# Side-chain swaps in a minibinder against ubiquitin-related modifier 1

The target is a eukaryotic homolog of ubiquitin-related modifier 1, a small protein with a ubiquitin-like fold.

Target sequence: MVRVVLEFSGGVELLFGNQKTVEADIPQNGGQLTVAEAMAWARDNLLTERPELFMKGSSVRPGVLVLVNDTDWELCGELEAAVTDGDRLTFISTLHGG

Starting minibinder, 93 residues: SESEIEEIEEKLLEKVFEKFIEELSKDPEFREIAKILEKRKDDIVLIFRREKKKNKNYGKEDIIEFVANYLIKRIAGSDDVLEKIYEKIKKEE

Folding the sequences together gives this model.
Amino acid sequence: MVRVVLEFSGGVELLFGNQKTVEADIPQNGGQLTVAEAMAWARDNLLTERPELFMKGSSVRPGVLVLVNDTDWELCGELEAAVTDGDRLTFISTLHGG
Amino acid sequence: SESEIEEIEEKLLEKVFEKFIEELSKDPEFREIAKILEKRKDDIVLIFRREKKKNKNYGKEDIIEFVANYLIKRIAGSDDVLEKIYEKIKKEE
Repeated sequence: MVRVVLEFSGGVELLFGNQKTVEADIPQNGGQLTVAEAMAWARDNLLTERPELFMKGSSVRPGVLVLVNDTDWELCGELEAAVTDGDRLTFISTLHGG
Repeated sequence: SESEIEEIEEKLLEKVFEKFIEELSKDPEFREIAKILEKRKDDIVLIFRREKKKNKNYGKEDIIEFVANYLIKRIAGSDDVLEKIYEKIKKEE
């Protein structure tokens, strides 16, 4: 189990029952947990809307900003980025822009 | 030298990024995401360092295009507004 803090904002939280922060214990598959696996877990366990509103294929839908510990996930390996105990994954969109 | 050119390119990148954020902030639909992205200027600089092609000097239009492509991937529904900002910044100076 890897303890992960999942954050949802900018309207993404509406897809997850208006939960802005979820502390999750995510099972490993026998190796290093990845962002892709954490997202699949969130889809399967927290999502309250149809999956295509959050994901496209195995990734986020276009126009979602993804951070790993306050760093843009592109710098961390995107879907293949490592997720370790205590990591924070943040998903931000403009669904509720001002 | 190459390190001086790279410093100039990164300073221009920061200026262009700030201008995109400023223009996005004028639109109520994009104001909140612009505030979030404003605080993340270092990310686009680091991504630029990694992605830029060796032995190519990046001019103003190259930098504007880089910033626009960065933003369109991260801001839902931004195609039209970013194209307008792109054209505006390209005409300035």

The site on the target combines hydrophobic strand residues (Leu65, Leu67, Ile92) with an acidic stretch (Asp70, Asp72, Glu74, Glu78) surrounding Leu75. Target loops add Gly63, Thr94 and Leu95. The starting binder meets this surface mainly through its second and third helices.

All structures and outcomes here are computed, and none has been confirmed by experiment. Each mutant is made from the working design, meaning the best design up to that point, and is compared with it.

## 1. R40K/A76V

The R40K/A76V mutant, built from the starting design, is predicted to bind about as strongly. In helix 2, Lys40 does what arginine did, lying against target Leu67 and hydrogen bonding to the backbone of target Asp70. Binder loop residue 76 bonds to target Gly63 and Thr94 through its own backbone, which may be why valine can stand in for alanine. Neither swap is kept.

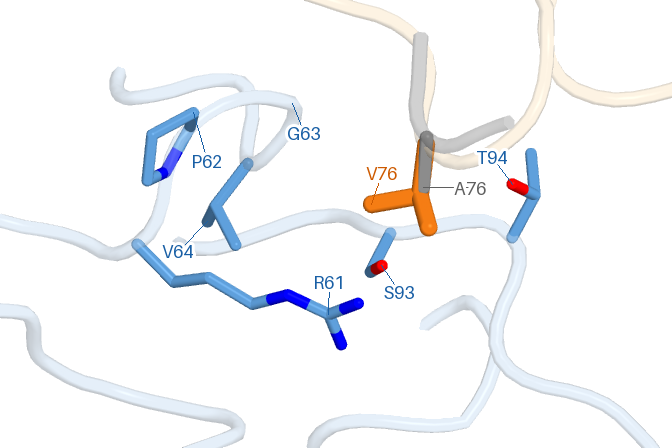
A76V near target Gly63 and Thr94, with the old side chain gray, the new one orange and target residues blue. Here and below, any dashes link polar atoms that lie close in one sampled model; the description keeps to bonds found in a majority of the models.

## 2. R40P/R50Y

After R40P/R50Y, predicted affinity is far lower, and the binder cannot be placed reliably. The swaps remove Arg40, with its contacts to target Leu67 and Asp70, and Arg50, which forms a salt bridge with target Glu74. Proline may distort helix 2, and losing positive charge probably suits the acidic stretch poorly. The starting design stays.

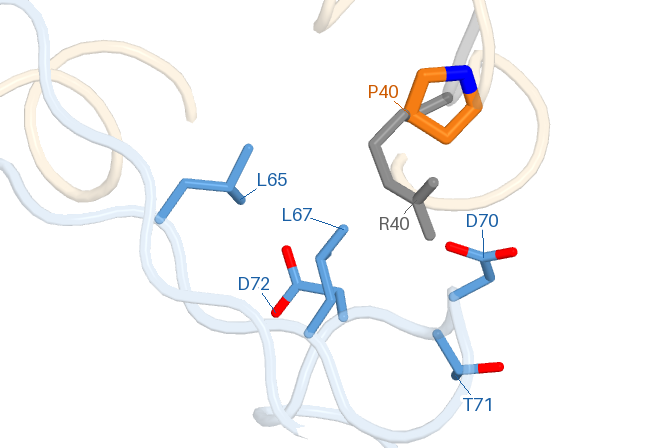
R40P overlaid on the earlier pose, beside target Leu65, Leu67 and Asp70.

## 3. L46F/I75Q

Computed for L46F/I75Q: much weaker binding, with no dependable bound arrangement. In the working design, Leu46 of helix 2 rests on target Leu75, while Ile75 of helix 3 only grazes target Gly63 and Thr94. Phenylalanine may crowd the interface, or glutamine may disturb the binder's own hydrophobic packing. Both are dropped.

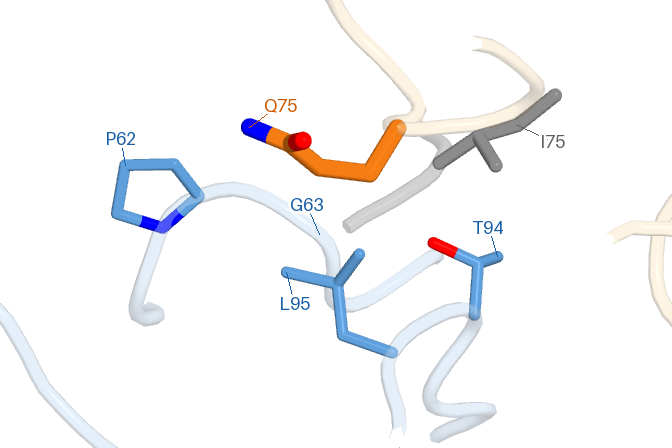
I75Q beside target Pro62, Gly63, Thr94 and Leu95.

## 4. E32D/E51Q

The E32D/E51Q mutant is modelled as neither clearly stronger nor weaker than the working design. In helix 2, Gln51 replaces a negative charge close to target Glu74 with a hydrogen bond to it. Binder Asp32 brushes target Thr94, where glutamate had no lasting contact. The new bond looks favorable but brings no evident gain, and the pair is set aside.

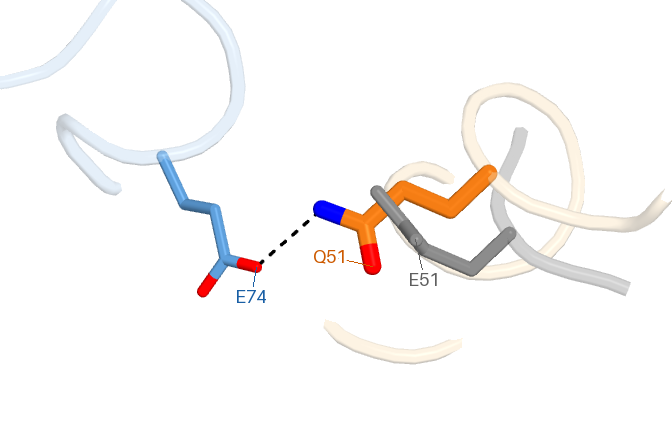
E51Q beside target Glu74.

## 5. P28F/E29T

After P28F/E29T, expected affinity falls sharply and the binder's placement becomes uncertain. Pro28 and Glu29 sit in the binder loop before helix 2 and make no stable contact with the target, so contacts do not explain the loss. Proline may help set the turn that positions this helix. The original loop stays.

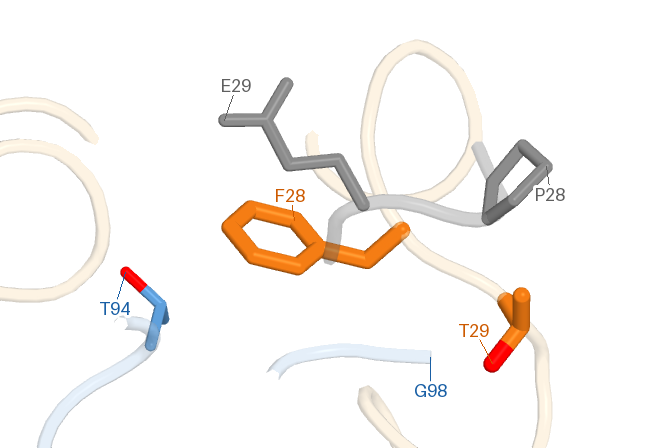
P28F/E29T overlaid on the earlier pose, with target Thr94 and Gly98.

## 6. I47T/Y70N

Computed for I47T/Y70N: far weaker binding, without a trustworthy model of the complex. Ile47 in helix 2 had covered target Asp72, Glu74 and Leu75, and Tyr70 in helix 3 had hydrogen bonded to the same Asp72. Threonine offers less nonpolar surface and asparagine has less reach, so either could be responsible. Neither is kept.

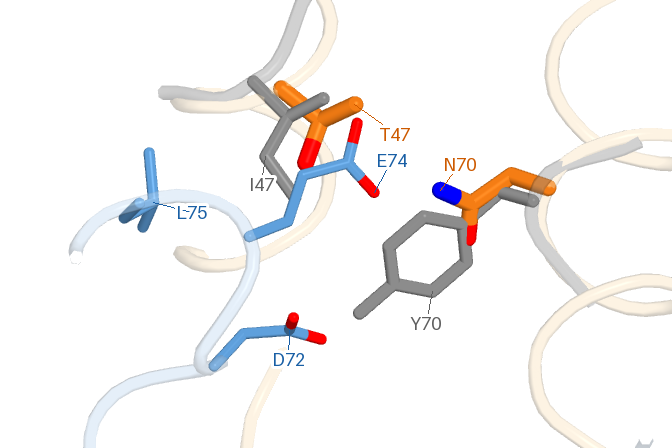
I47T/Y70N overlaid on the earlier pose, beside target Asp72, Glu74 and Leu75.

## 7. E29M/R74W

The E29M/R74W mutant is predicted to be much the weaker binder. In helix 3, Trp74 lies against target Val64 and Leu65 and gains a backbone hydrogen bond to target Thr94, but arginine's salt bridges to target Asp72 and Glu74 disappear. Binder Lys73 also loses its backbone bond to target Gly63, while loop residue 29, previously out of contact, skims the target's tail. Aromatic packing seems a poor substitute for charge pairing here, though R74W is not tested alone. Both swaps are dropped.

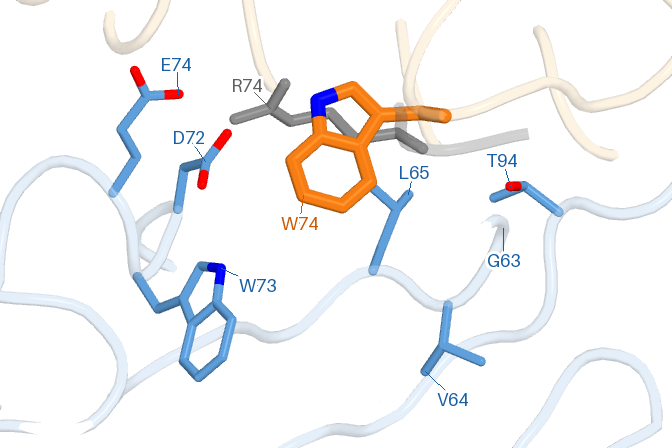
R74W among target Val64, Leu65, Asp72, Glu74 and Thr94.

## 8. I33S/L46A

After I33S/L46A, predicted affinity is higher. In helix 2, Ser33 hydrogen bonds to the backbone of target Thr94, a residue that isoleucine merely leaned on, and the small Ala46 still reaches target Leu75. Binder Ile36 now meets target Thr94, binder Arg40 meets target Leu65, and the backbone of binder Arg74 bonds to that same Thr94. Binder Glu51 is no longer close to target Glu74, although binder Lys73 loses its bond to target Gly63.

Smaller side chains may let the helix settle more snugly, but the credit cannot be divided between them. Both swaps enter the working design.

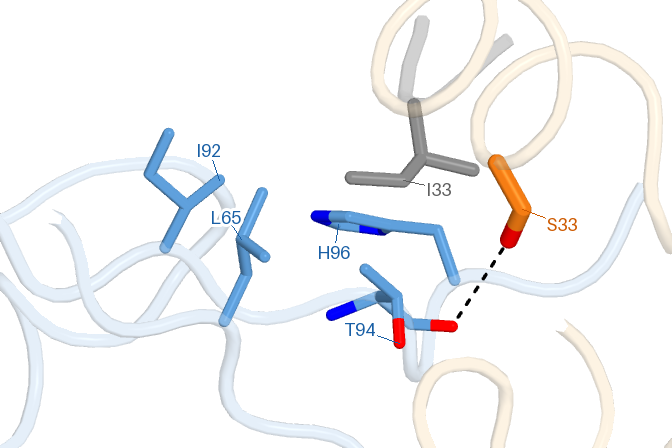
I33S beside target Leu65, Ile92, Thr94 and His96.

## 9. L12F/L13V

Computed for L12F/L13V: tighter binding. Both positions lie in helix 1 and have no persistent target contact before or after. Binder Glu51 returns to the vicinity of target Glu74, which should be unfavorable, so the contacts leave this gain unexplained. Repacking within the binder is one possibility. Both swaps carry forward.

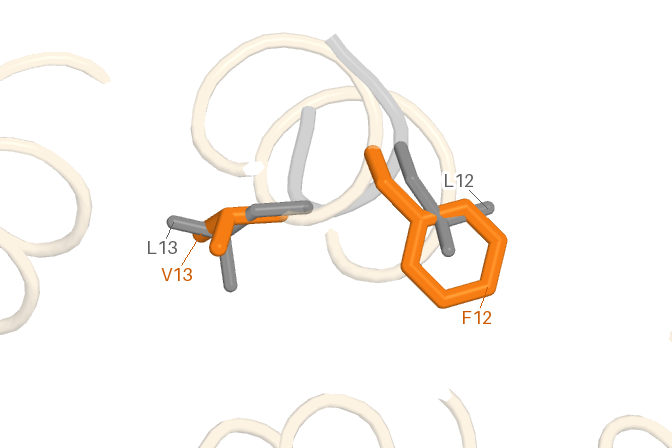
L12F/L13V, with no target residue near enough to draw.

## 10. E23K/E51K

The E23K/E51K mutant, built from the updated working design, is predicted to be the stronger binder. In helix 2, Lys51 turns a like-charge encounter with target Glu74 into packing and a salt bridge. Binder Arg50 gives up its bonds to that glutamate and hydrogen bonds to the backbone of target Leu75. Binder Phe30 and Tyr70 gain packing against target Leu95 and Asp72, respectively.

Since the mutant with neutral Gln51 showed no gain, a full positive charge may be what matters. Lys23 in helix 1 stays out of contact but could help by making the binder less negative overall. Both swaps are kept.

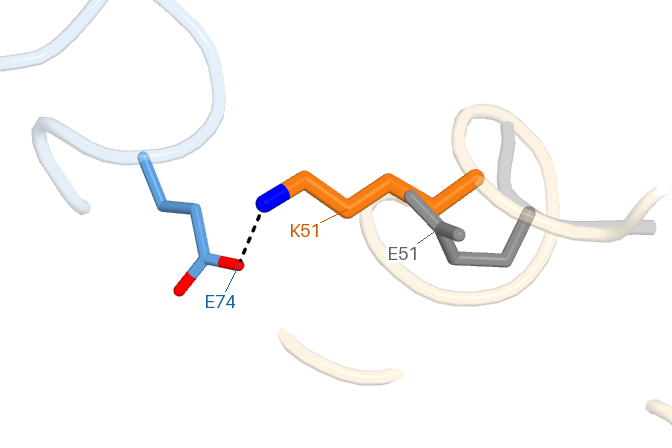
E51K beside target Glu74.

## 11. R40L/I47D

After R40L/I47D, modelled affinity is far lower, and no convincing complex emerges. Binder Arg40 by now spans target Leu65 and Leu67 and forms a salt bridge with target Asp70, and leucine could supply only the nonpolar part of that role. Binder Asp47 would put a negative charge where isoleucine covered target Asp72 and Glu74, probably repelling them. The working design stands.

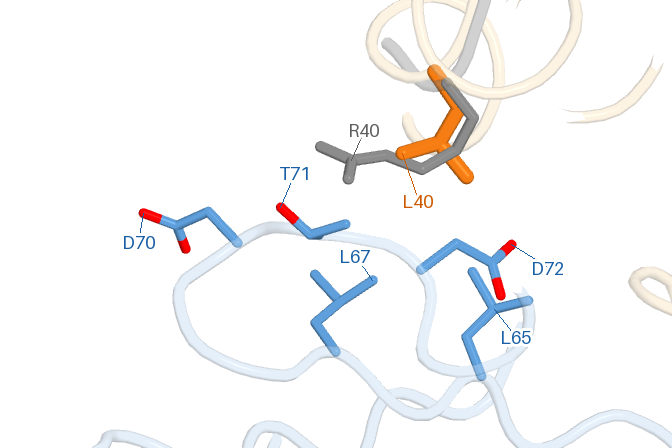
R40L beside target Leu65, Leu67 and Asp70.

## 12. R40F/R74H

Computed for R40F/R74H: much weaker binding, with the binder's position unresolved. Both binder arginines had touched target Leu65 while pairing with target acids, Arg40 with Asp70 and Arg74 with Asp72 and Glu74. Phenylalanine and the mostly neutral histidine lack that combination of length and charge, a likely reason for the loss. The arginines stay.

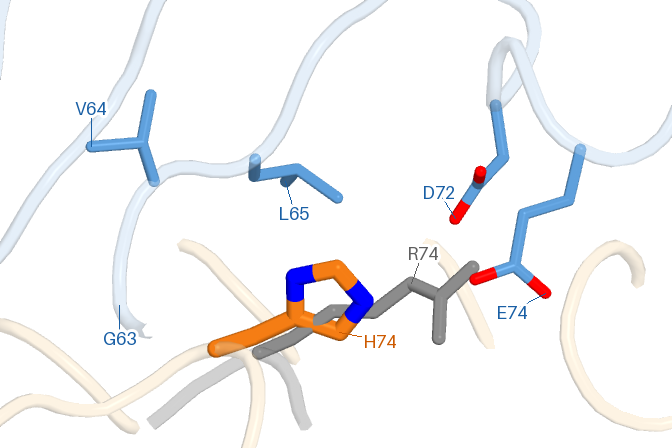
R74H beside target Leu65, Asp72 and Glu74.

## 13. I5V/E9Q

The I5V/E9Q mutant is expected to bind about as well as the working design. These mild swaps lie early in helix 1, where neither old nor new residues engage the target consistently, which fits the lack of effect. They are not carried forward.

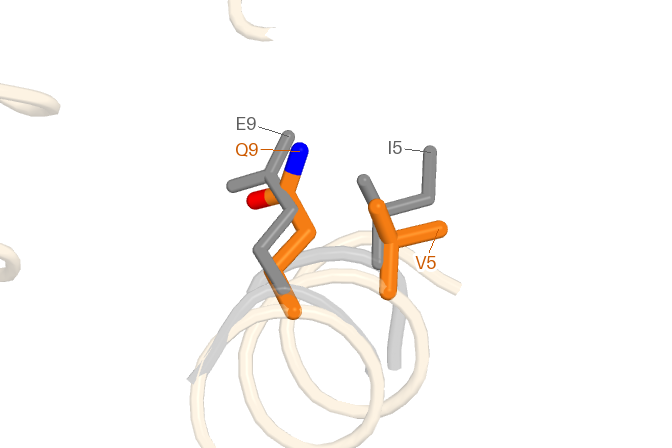
I5V/E9Q, with no target residue near enough to draw.

## 14. K19N/A76G

After K19N/A76G, predicted affinity is lower. Position 19 in helix 1 remains off the interface, and binder Gly76, like alanine, only brushes target Pro62 and Gly63, now also grazing target Leu95. Elsewhere, binder Leu37 loses its packing against target Leu65, as does binder Val81 against target Leu95. Glycine may loosen the loop in a way the earlier valine did not, though K19N could also contribute. Neither is kept.

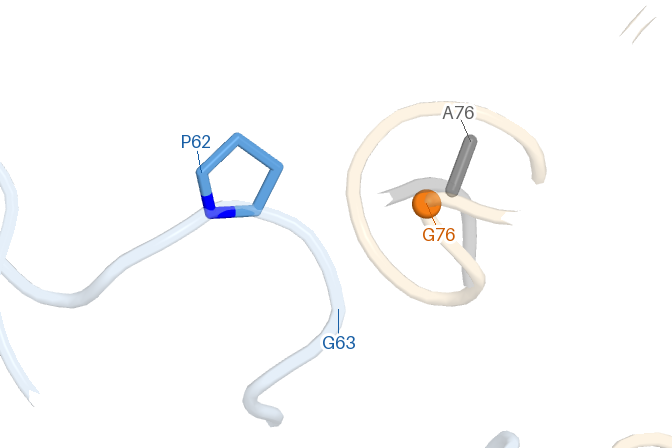
A76G beside target Pro62 and Gly63.

## 15. D43S/I47R

Computed for D43S/I47R: far weaker binding, with no reliable docking. Charge alone would favor these helix 2 swaps. However, binder Asp43, despite sitting near a like charge, hydrogen bonds to the backbone of target Asp72, and both it and binder Ile47 fit against target Leu75. Serine may be too short, or arginine too large and polar, to preserve that fit. Both are dropped.

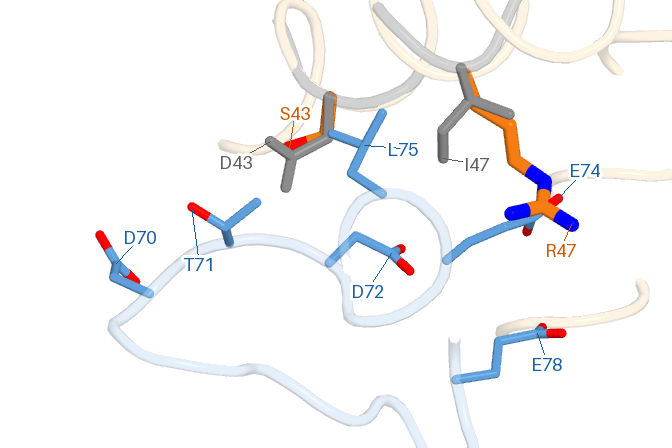
D43S/I47R overlaid on the earlier pose, near target Asp72, Glu74 and Leu75.

## 16. S33T/L37F

The S33T/L37F mutant is predicted to be by far the weaker binder. In helix 2, Thr33 keeps serine's contacts with target Thr94, while Phe37 still touches that residue but loses leucine's contact with target Leu65. Binder Phe30, Ile36 and Arg40 lose their packing against target Leu95, Thr94 and Leu65, respectively. A new salt bridge from binder Lys73 to target Glu74 does not compensate. Added bulk may lift this end of the helix, and the pair is rejected.

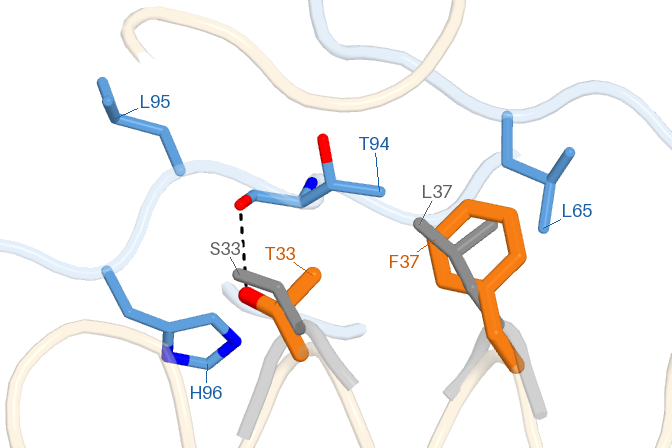
S33T/L37F beside target Leu65, Thr94 and Leu95.

## The final design and what the target favors

The best design is mutant 10, which carries L12F/L13V/E23K/I33S/L46A/E51K relative to the start. It is predicted to bind far more strongly than the starting design, and its interface is modelled with confidence.

Final sequence: SESEIEEIEEKFVEKVFEKFIEKLSKDPEFRESAKILEKRKDDIVAIFRRKKKKNKNYGKEDIIEFVANYLIKRIAGSDDVLEKIYEKIKKEE

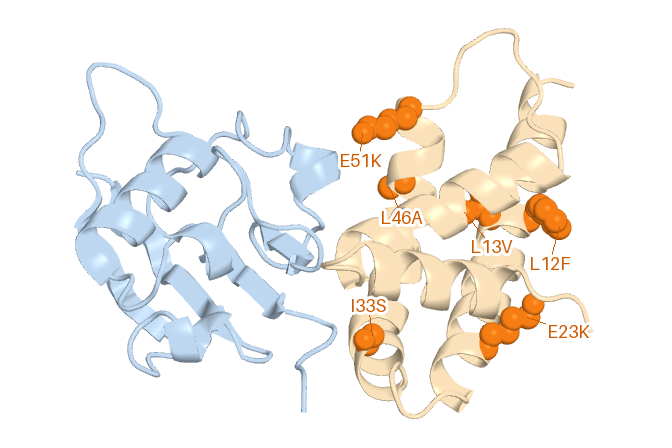
The final complex, with the target pale blue, the binder pale orange and side chains that differ from the start as orange spheres.

The predictions favor long, positive side chains facing the target's acidic stretch. Binder Arg40 pairs with target Asp70, binder Arg74 with target Asp72 and Glu74, binder Lys51 with target Glu74, and binder Lys73 with target Glu78. Lysine also appears tolerated at position 40.

They also favor medium-sized aliphatic residues at binder positions 36, 37 and 47, against target Ile92, Leu65 and Leu75, and small residues at 33 and 46. Binder Ser33 and Asp43 hydrogen bond to the target backbone, and binder Tyr70 to target Asp72. The hydrophobic Phe30, Ile75 and Val81 of the binder gather around target Leu95.

Because swaps come in pairs, individual preferences remain inferences. The predictions argue against aromatic bulk at binder positions 37 and 46, loss of positive charge at 40 or 74, and polar or charged residues at 47. In the binder's loops, they favor keeping Pro28 and Glu29 and avoiding glycine at 76.